# Reading mutations in an antibody against an Icd-like protein

The target, a host cell division inhibitor Icd-like protein from Enterobacteriaceae (possibly a single domain): MATTPTTLRSEFTFHFLAVRRSDLNDRPHRESINAPDEATARRMLARDFVLVFAACIPAKGGKHE

The starting antibody Fv, heavy and light variable domains: VH: EVQLVQSGAEVKKPGESLRISCKGSGYTFTDHSIEWVRQMPGKGLEWMGDIDPYDSSTTYSPSFQGHVTISADKSISTAYLQWSSLKASDTAMYYCARDDPDYFIPFAYWGQGTLVTVSS VL: DIVMTQTPLSLPVTPGEPASISCKSSQSLKLPGFPNAALTWYLQKPGQSPQLLIYWEKFRDSGVPDRFSGSGSGTDFTLKISRVEAEDVGVYYCQNFYSPPYTFGQGTKLEIK

Here is the predicted structure of the unmutated complex.
């Protein structure tokens, strides 16, 4: 990664409906992550979670889809 | 503590207008959708529609589209359900409900209900 | 519109005995690739607002006793009470939240006989 902890590239918060891949009884819940686009957000979470639903809001702003 | 407090019972005549309210407290009002549900006397629950208070976007059940108006005033954390011309068949208990988006639950918290009676 | 059909509509039970309520949807409530159906159960006690019991088919809401359990198969859902108590009296509703309109079943009135 070319960035330092003080340099962030993400402009959006992505929200997913998620369950852990490792737990058949994990409750469906929201997982959220800051990323520049949905594909990157999914890639960062997909190893640990099944992801179905996505919503996107600006990282600095209020809620919208 | 999350609370939804609804306006008081109403007794109206057919043809009159009415607006009932649902005031949310204990949370950031614009972060959560408000649902409206009708329960006619002695009957089950019927979803009427919802509103996202952030941008005022609404979704209506086809059974209620054009018959009621759902709105919100985010400056006072209040959602509204209104009729321009009531009918006797609008006699019912009306509930508002709030989602819990952390678990994608649309009807996690319920108001106490508003009884509307429409009679000649 | 998704039709939700509950049986029985009336359920008299003896305290301490089990109870079972069926709910059938006219189409699958499972999201593609997701393990649980978009189905919720509520209890409306006499004179009260509805309260959430079970969400996503089988998960109890906070404070709901473990004698309540939910199960299902995409279109056929069951709410079970392992040992009915007097406080369980009321009307039970299932609800689709898969897609609008978010339709409810007709309700099952549970009574102590």
């Amino acid at each position: 990664m070319a960035t330092t902890p003080t340099t962030l590239r993400s402009e959006f918060t992505f929200h997913f409906l998620a369950v852990r891949r490792s737990d058949l009884n994990d409750r469906p819940h929201r997982e959220s992550i800051n990323a520049p686009d949905e594909a990157t957000a999914r890639r960062m979470l997909a190893r640990d979670f099944v992801l179905v639903f996505a919503a996107c809001i600006p990282a600095k702003g209020g809620k919208h889809e | 503590e999350v609370q939804l407090v609804q306006s008081g019972a109403e007794v109206k005549k057919p043809g009159e207008s009415l607006r009932i309210s649902c005031k949310g407290s204990g949370y950031t009002f614009t972060d959560h959708s408000i649902e409206w549900v009708r329960q006619m006397p002695g009957k089950g629950l019927e979803w009427m529609g919802d509103i996202d208070p952030y941008d005022s976007s609404t979704t209506y059940s086809p059974s209620f589209q054009g018959h009621v108006t759902i709105s919100a005033d985010k400056s006072i954390s209040t959602a509204y359900l209104q009729w321009s011309s009531l009918k006797a068949s609008d006699t019912a208990m009306y509930y508002c409900a709030r989602d819990d988006p952390d678990y994608f639950i649309p009807f996690a918290y319920w108001g106490q209900g508003t009884l509307v009676t429409v009679s000649s | 519109d998704i039709v939700m059909t509950q049986t029985p509509l009336s359920l008299p039970v003896t305290p301490g005995e089990p109870a079972s309520i069926s709910c059938k949807s006219s189409q699958s409530l499972k999201l593609p690739g997701f393990p649980n159906a978009a189905l919720t159960w509520y209890l409306q006690k006499p004179g009260q607002s509805p309260q959430l019991l079970i969400y996503w088919e089988k998960f109890r809401d906070s404070g709901v006793p473990d004698r309540f359990s939910g199960s299902g198969s995409g279109t056929d859902f069951t709410l079970k009470i392992s040992r009915v108590e007097a406080e369980d009296v009321g009307v039970y509703y299932c609800q689709n939240f898969y897609s609008p309109p978010y339709t409810f079943g007709q309700g099952t009135k549970l009574e102590i006989k």

Numbering runs sequentially along each chain. Antibody residues are marked heavy or light, and unmarked residues belong to the target. All structures and binding outcomes here are computed, not measured.

The site centers on the strand from Phe16 to Val19, the loop from Asn25 to Pro28, and His29 and Arg30 just beyond it. Heavy CDR-H3 and light CDR-L1 and CDR-L2 make most of the starting contacts. The starting design is the first lead.

## Light Phe34 to Gln

How does light Phe34 to Gln rate as a change to binding? Harmful, the prediction suggests. The CDR-L1 ring lies against Leu17, Ala18, Val19, Pro28 and Val52, and with Gln the antibody finds no reliable placement. A polar amide probably suits this hydrophobic patch poorly.

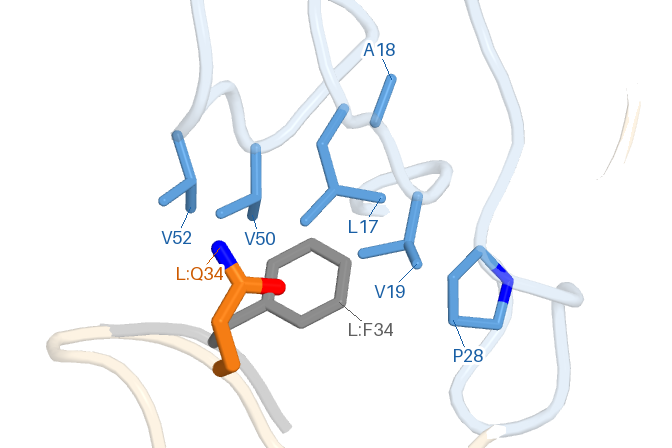
Light Phe34 to Gln, overlaid on the earlier pose near Leu17, Val19, Pro28 and Val52, with the old side chain gray, the new one orange and target residues blue. Here and below, any dashes link polar atoms that lie close in one sampled model; the text follows the consensus of the predictions, so the two can differ.

## Heavy Thr30 to Leu and Asp102 to Glu

Would the antibody bind better or worse with heavy Thr30 to Leu and Asp102 to Glu? Neither: predicted binding is similar, and the lead stays. Glu retains Asp's charge, salt bridge and backbone hydrogen bond to Arg30. Heavy residue 30 goes from grazing Lys63 to bonding with His64 through its backbone, without evident benefit.

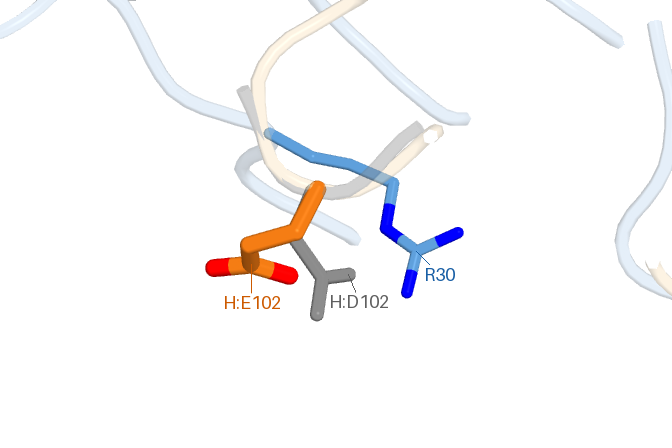
Heavy Asp102 to Glu beside Arg30.

## Heavy Asp102 to Leu and Phe104 to Leu, light Phe59 to Thr

Do heavy Asp102 to Leu, heavy Phe104 to Leu and light Phe59 to Thr compromise binding? Yes, it is predicted to weaken. The candidate has no trustworthy pose. It gives up the charge facing Arg30, a ring against Phe16, Leu17, His29 and Arg30, and another along Asn25 to Pro28. Any of these losses could be responsible.

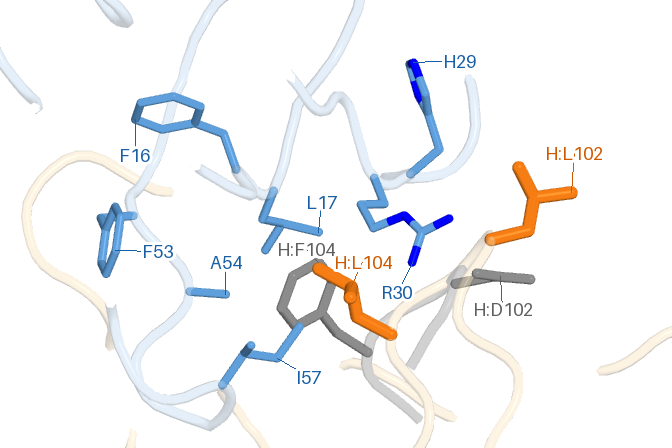
Heavy Phe104 to Leu and Asp102 to Leu near Phe16, Leu17, His29 and Arg30.

## Heavy Asp31 to Ser, Tyr54 to Asp and Phe104 to Leu

Is binding preserved with heavy Asp31 to Ser, Tyr54 to Asp and Phe104 to Leu? No, modelled binding falls, and the pose is again uncertain. In the current lead, heavy Asp31 only brushes Lys63, while heavy Tyr54 rests on Lys63 and His64. Replacing heavy Phe104 is common to this candidate and the previous one, which hints that its ring matters without proving it.

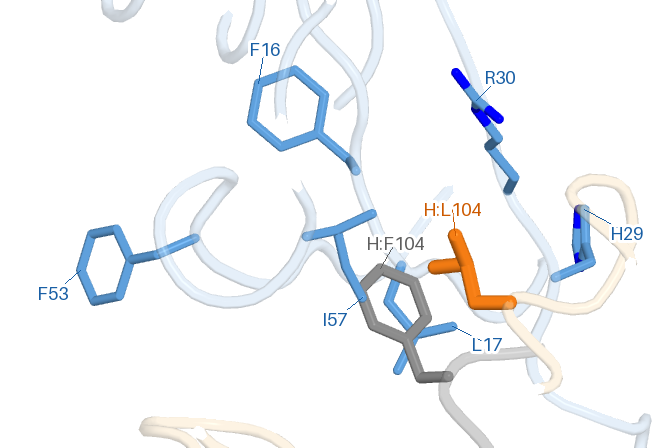
Heavy Phe104 to Leu near Phe16, Leu17, His29 and Arg30.

## Heavy Pro101 to Tyr, light Pro35 to Asn and Asn36 to Gln

How do heavy Pro101 to Tyr, light Pro35 to Asn and light Asn36 to Gln rate together? Most likely beneficial, by prediction, and this becomes the current lead. Where heavy Pro101 hardly reaches Arg30, Tyr lies against it, bonds to it through the backbone and hydrogen-bonds to His15. Light residue 35 trades contact with Val19 for hydrogen bonds to Asn25 and the Leu24 backbone. Light Gln36 keeps the Pro28 contact and adds bonds to the Leu24 and Asp26 backbones.

The pose shifts, and the losses include the heavy Asp102 salt bridge and the light Lys58 bond to Asn25. The new hydrogen bonds plausibly outweigh them, though the credit belongs to the set.

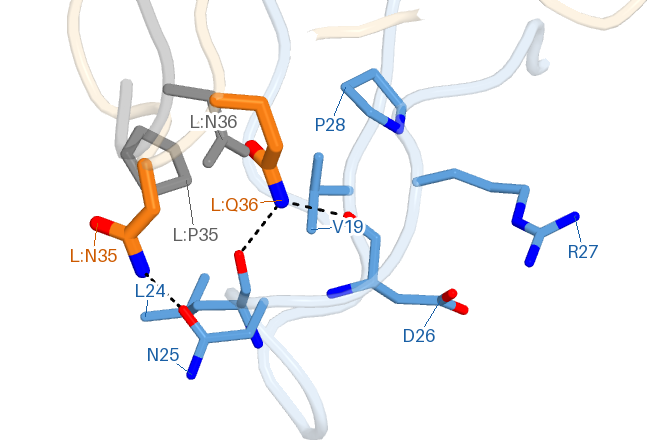
Light Asn36 to Gln and Pro35 to Asn beside Val19 and Leu24 through Pro28.

## Heavy Thr30 to Gln, light Asn35 to Phe

Would binding be better or worse after heavy Thr30 to Gln and light Asn35 to Phe? Much worse, in the model, with no dependable pose. Heavy Thr30 has no consistent contact, so suspicion falls on light residue 35, where a bulky ring cannot reproduce the amide's bonding to Leu24 and Asn25.

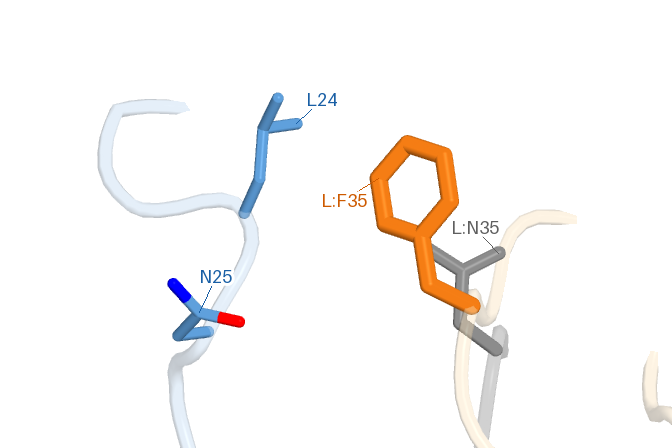
Light Asn35 to Phe beside Leu24 and Asn25.

## Heavy Phe104 to Asp, light Trp56 to Gln and Phe59 to Leu

Do heavy Phe104 to Asp, light Trp56 to Gln and light Phe59 to Leu compromise binding? Yes, the predicted loss is large, and no convincing complex forms. The candidate removes heavy Phe104 from its cluster around Phe16 and Leu17, light Trp56 from Leu17 and Pro28, and light Phe59 from Asp26 and Arg27. Losing so much aromatic surface, and putting a charge beside hydrophobic residues, are both plausible causes.

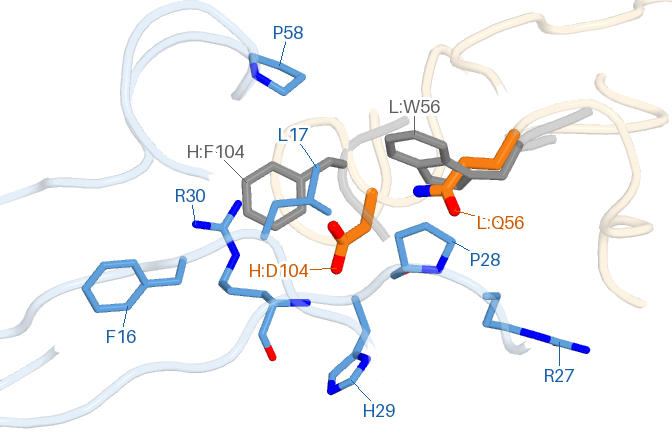
Heavy Phe104 to Asp and light Trp56 to Gln, overlaid on the earlier pose near Phe16, Leu17 and Arg27 through Arg30.

## Light Tyr55 to Gln

Is binding preserved with light Tyr55 to Gln? It is predicted to be preserved and improved, making this the current lead. At this framework position, both side chains touch Arg27 and hydrogen-bond to it. The difference lies nearby: heavy Tyr103 now also bonds to Arg27, and light Trp56 presses against it. The slimmer Gln may let Arg27 settle among these neighbors.

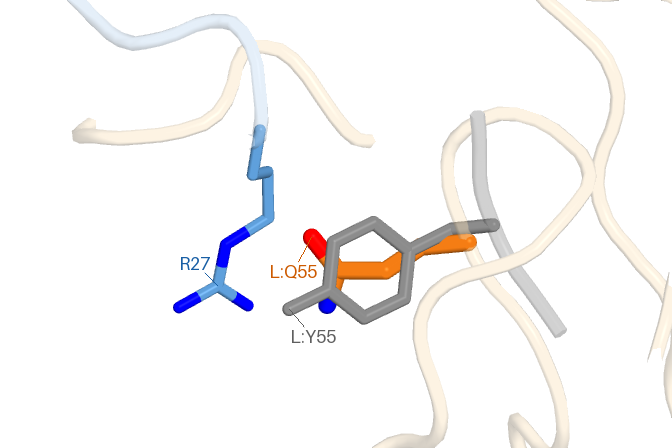
Light Tyr55 to Gln beside Arg27.

## Heavy Pro53 to Val, light Leu31 to His

How do heavy Pro53 to Val and light Leu31 to His rate? Beneficial, most likely, in the computed complex, and both enter the current lead. The pose shifts, and light residue 31 exchanges Ile57 for Leu17 and Val52, on the patch that light Phe34 covers. Heavy residue 53 has no lasting contact either way. His is the more visible contributor, but Val could act indirectly through the shape of CDR-H2.

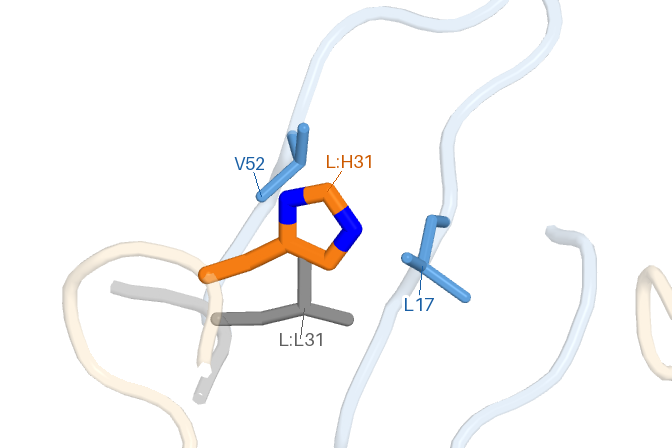
Light Leu31 to His near Leu17 and Val52, with the old antibody overlaid on the new pose.

## Heavy Asp102 to Glu, light Gln55 to Tyr and Glu57 to Met

Would the antibody bind better or worse with heavy Asp102 to Glu, light Gln55 to Tyr and light Glu57 to Met? Worse, the model indicates. Heavy residue 102 and light residue 55 keep their contacts, and light residue 57 stays off the target. Elsewhere, heavy Tyr101 loses His15, light His31 loses Leu17 and light Trp56 loses Arg27, suggesting a subtly altered fit.

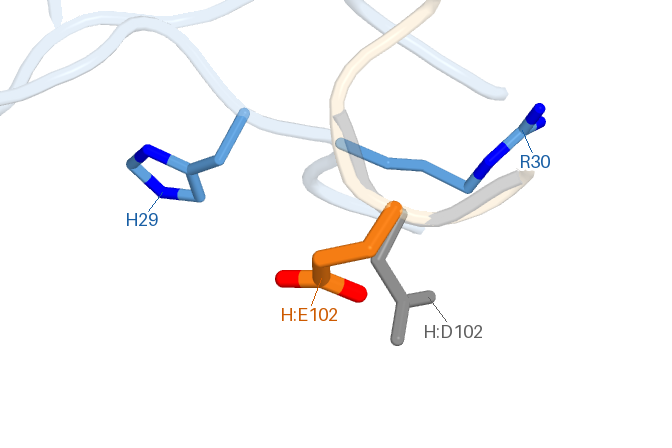
Heavy Asp102 to Glu beside His29 and Arg30.

## Heavy Ser33 to Thr and Asp102 to Glu, light Gln55 to Tyr

Do heavy Ser33 to Thr, heavy Asp102 to Glu and light Gln55 to Tyr compromise binding? Yes, it is expected to drop. Heavy residue 33 makes no regular contact as Ser or Thr. The same contacts with His15, Leu17 and Arg27 disappear, which points toward the mutations shared with the previous candidate.

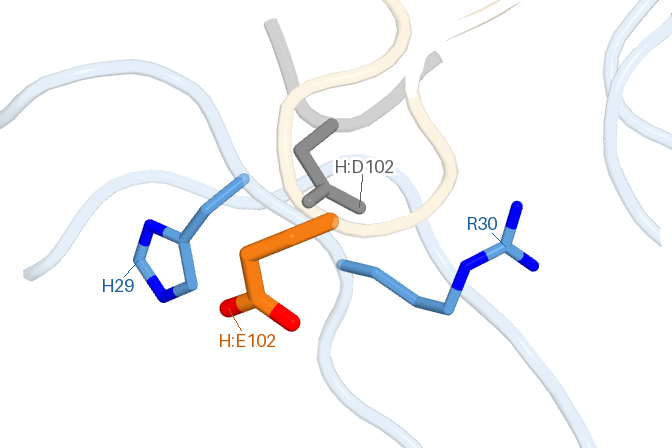
Heavy Asp102 to Glu with His29 and Arg30.

## Light Gln55 to Tyr

Is binding preserved with light Gln55 to Tyr alone? No, predicted binding is greatly reduced. Tyr still bonds to Arg27, but light Trp56 loses that residue and heavy Tyr101 loses His15. This mutation could therefore account for both preceding declines, probably because the ring disturbs its neighbors. The contacts do not explain why it costs more alone.

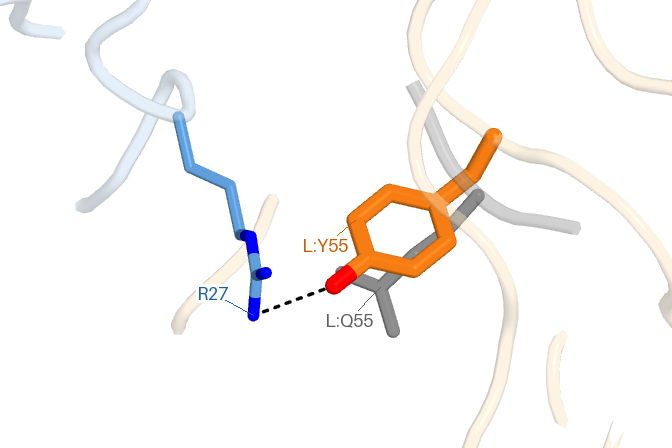
Light Gln55 to Tyr beside Arg27.

## Heavy Asp102 to Glu

How does heavy Asp102 to Glu rate by itself? Neutral, by prediction, so the current lead keeps Asp. Both residues hold Arg30 through a backbone-to-backbone hydrogen bond, which should depend little on side-chain length.

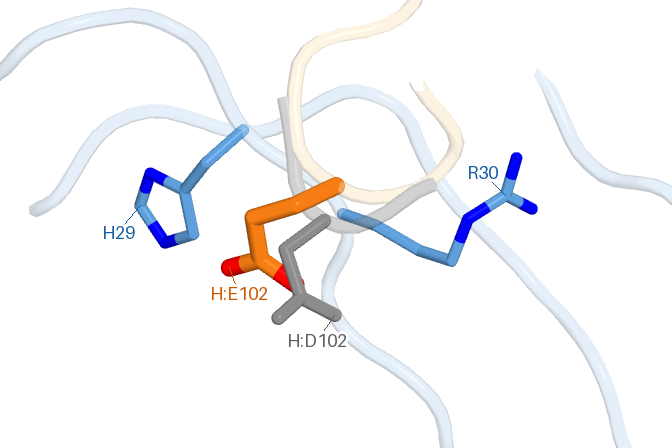
Heavy Asp102 to Glu next to His29 and Arg30.

## Light Phe34 to Gly

Would binding be better or worse after light Phe34 to Gly? Far worse, according to the model. Phe spans Leu17, Ala18, Val19, Pro28, Val50 and Val52, whereas Gly only skims Leu51, Val52 and Phe53. The pose moves, light His31 slides from Leu17 to Phe53, and the heavy chain loses contacts with His15 and His29. As with Gln here, the inference is that the patch needs a large hydrophobic anchor.

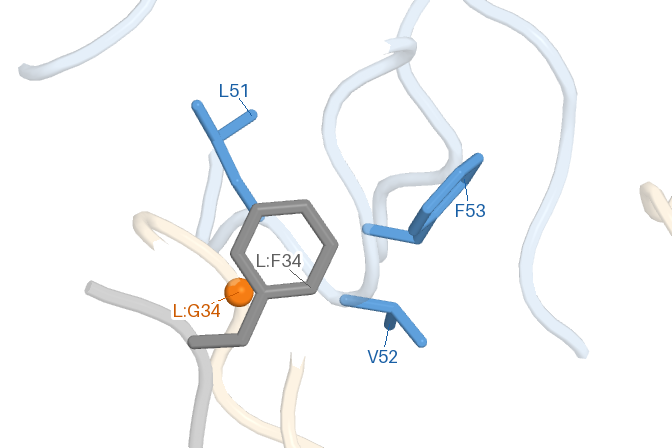
Light Phe34 to Gly near Leu51, Val52 and Phe53, with the old antibody overlaid on the new pose.

## Light Trp56 to Gln

Does light Trp56 to Gln compromise binding? Yes, severely in the prediction. The broad indole covers Leu17, Arg27 and Pro28, while Gln reaches only Pro28. Heavy Tyr101, heavy Phe104 and light His31 also each lose a contact, so Trp seems to steady the wider interface. The heavy Asp102 salt bridge to Arg30 returns but does not compensate.

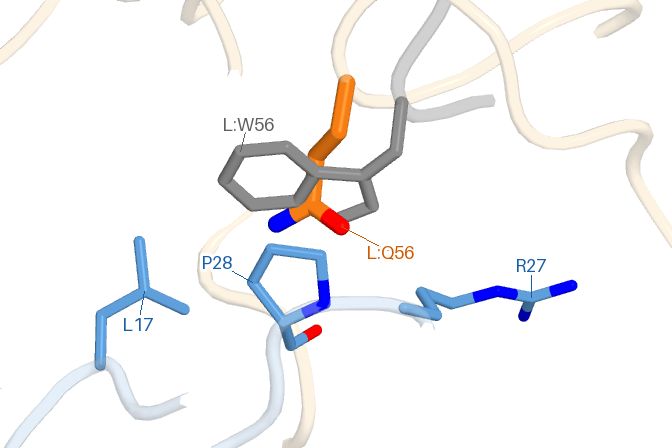
Light Trp56 to Gln beside Leu17, Arg27 and Pro28.

## Heavy Asp55 to Ser

Is binding preserved with heavy Asp55 to Ser? Yes, computed binding is essentially unchanged, and the current lead stands. Neither side chain at this CDR-H2 position consistently meets the target, so removing the charge apparently matters little.

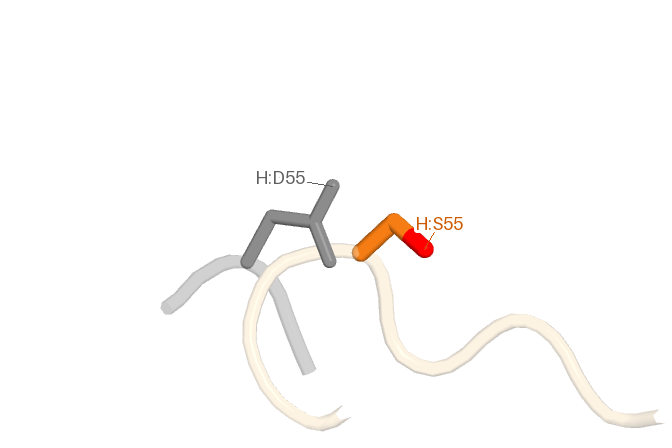
Heavy Asp55 to Ser, with no target residue close enough to draw.

## Heavy Tyr54 to Phe and Tyr101 to Gly, light Phe59 to Tyr

How do heavy Tyr54 to Phe, heavy Tyr101 to Gly and light Phe59 to Tyr rate? Most likely harmful, the model suggests. Heavy Gly101 keeps the backbone bond to Arg30 but has no side chain to cover it or reach His15. Light Tyr59 stays on Arg27 and swaps Asp26 for a bond to the Asn25 backbone. Heavy residue 54 loses a faint touch on Ile57, and the heavy Asp102 salt bridge reappears. Losing heavy Tyr101 is the likeliest cause, though it is not tested alone.

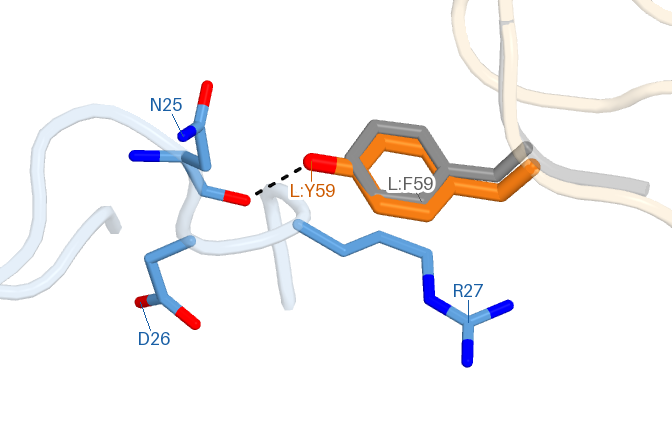
Light Phe59 to Tyr beside Asn25, Asp26 and Arg27.

## What this target wants

The best design carries heavy Pro53 to Val and Pro101 to Tyr, with light Leu31 to His, Pro35 to Asn, Asn36 to Gln and Tyr55 to Gln. It is predicted to bind far better than the start, although confidence in its interface is only moderate.

Its sequence: VH: EVQLVQSGAEVKKPGESLRISCKGSGYTFTDHSIEWVRQMPGKGLEWMGDIDVYDSSTTYSPSFQGHVTISADKSISTAYLQWSSLKASDTAMYYCARDDYDYFIPFAYWGQGTLVTVSS VL: DIVMTQTPLSLPVTPGEPASISCKSSQSLKHPGFNQAALTWYLQKPGQSPQLLIQWEKFRDSGVPDRFSGSGSGTDFTLKISRVEAEDVGVYYCQNFYSPPYTFGQGTKLEIK

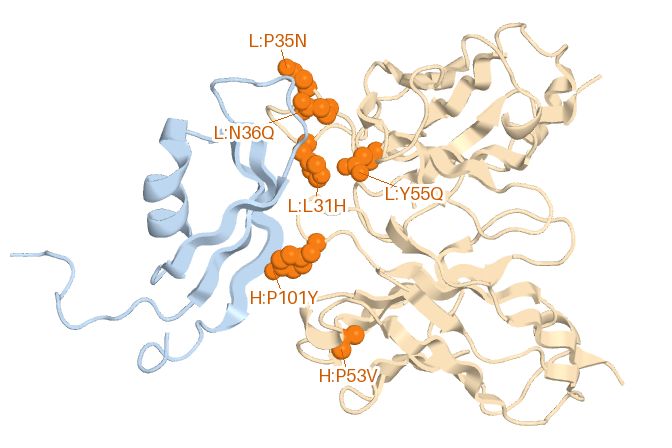
The whole final complex, with the target pale blue, the antibody pale orange and side chains that differ from the start as orange spheres.

The predictions favor large aromatic side chains over the hydrophobic surface around Leu17 and Pro28. Light Phe34 and Trp56 have the clearest support. Heavy Phe104, light His31 and light Phe59 add packing there and along the loop, but are changed only alongside other residues.

The loop from Leu24 to Arg27 appears to suit amides: light Asn35 and Gln36 for its backbone, and light Gln55 for Arg27. On the heavy chain, Tyr101 links His15 and Arg30, Tyr103 meets Arg27 and His29, and position 102 accepts Asp or Glu.

The predictions argue against small or polar replacements at light 34 and 56, against Tyr at light 55 and, less certainly, against a ring at light 35 or Gly at heavy 101. They give no reason to pursue the Arg30 salt bridge at the expense of the surrounding packing and hydrogen bonds.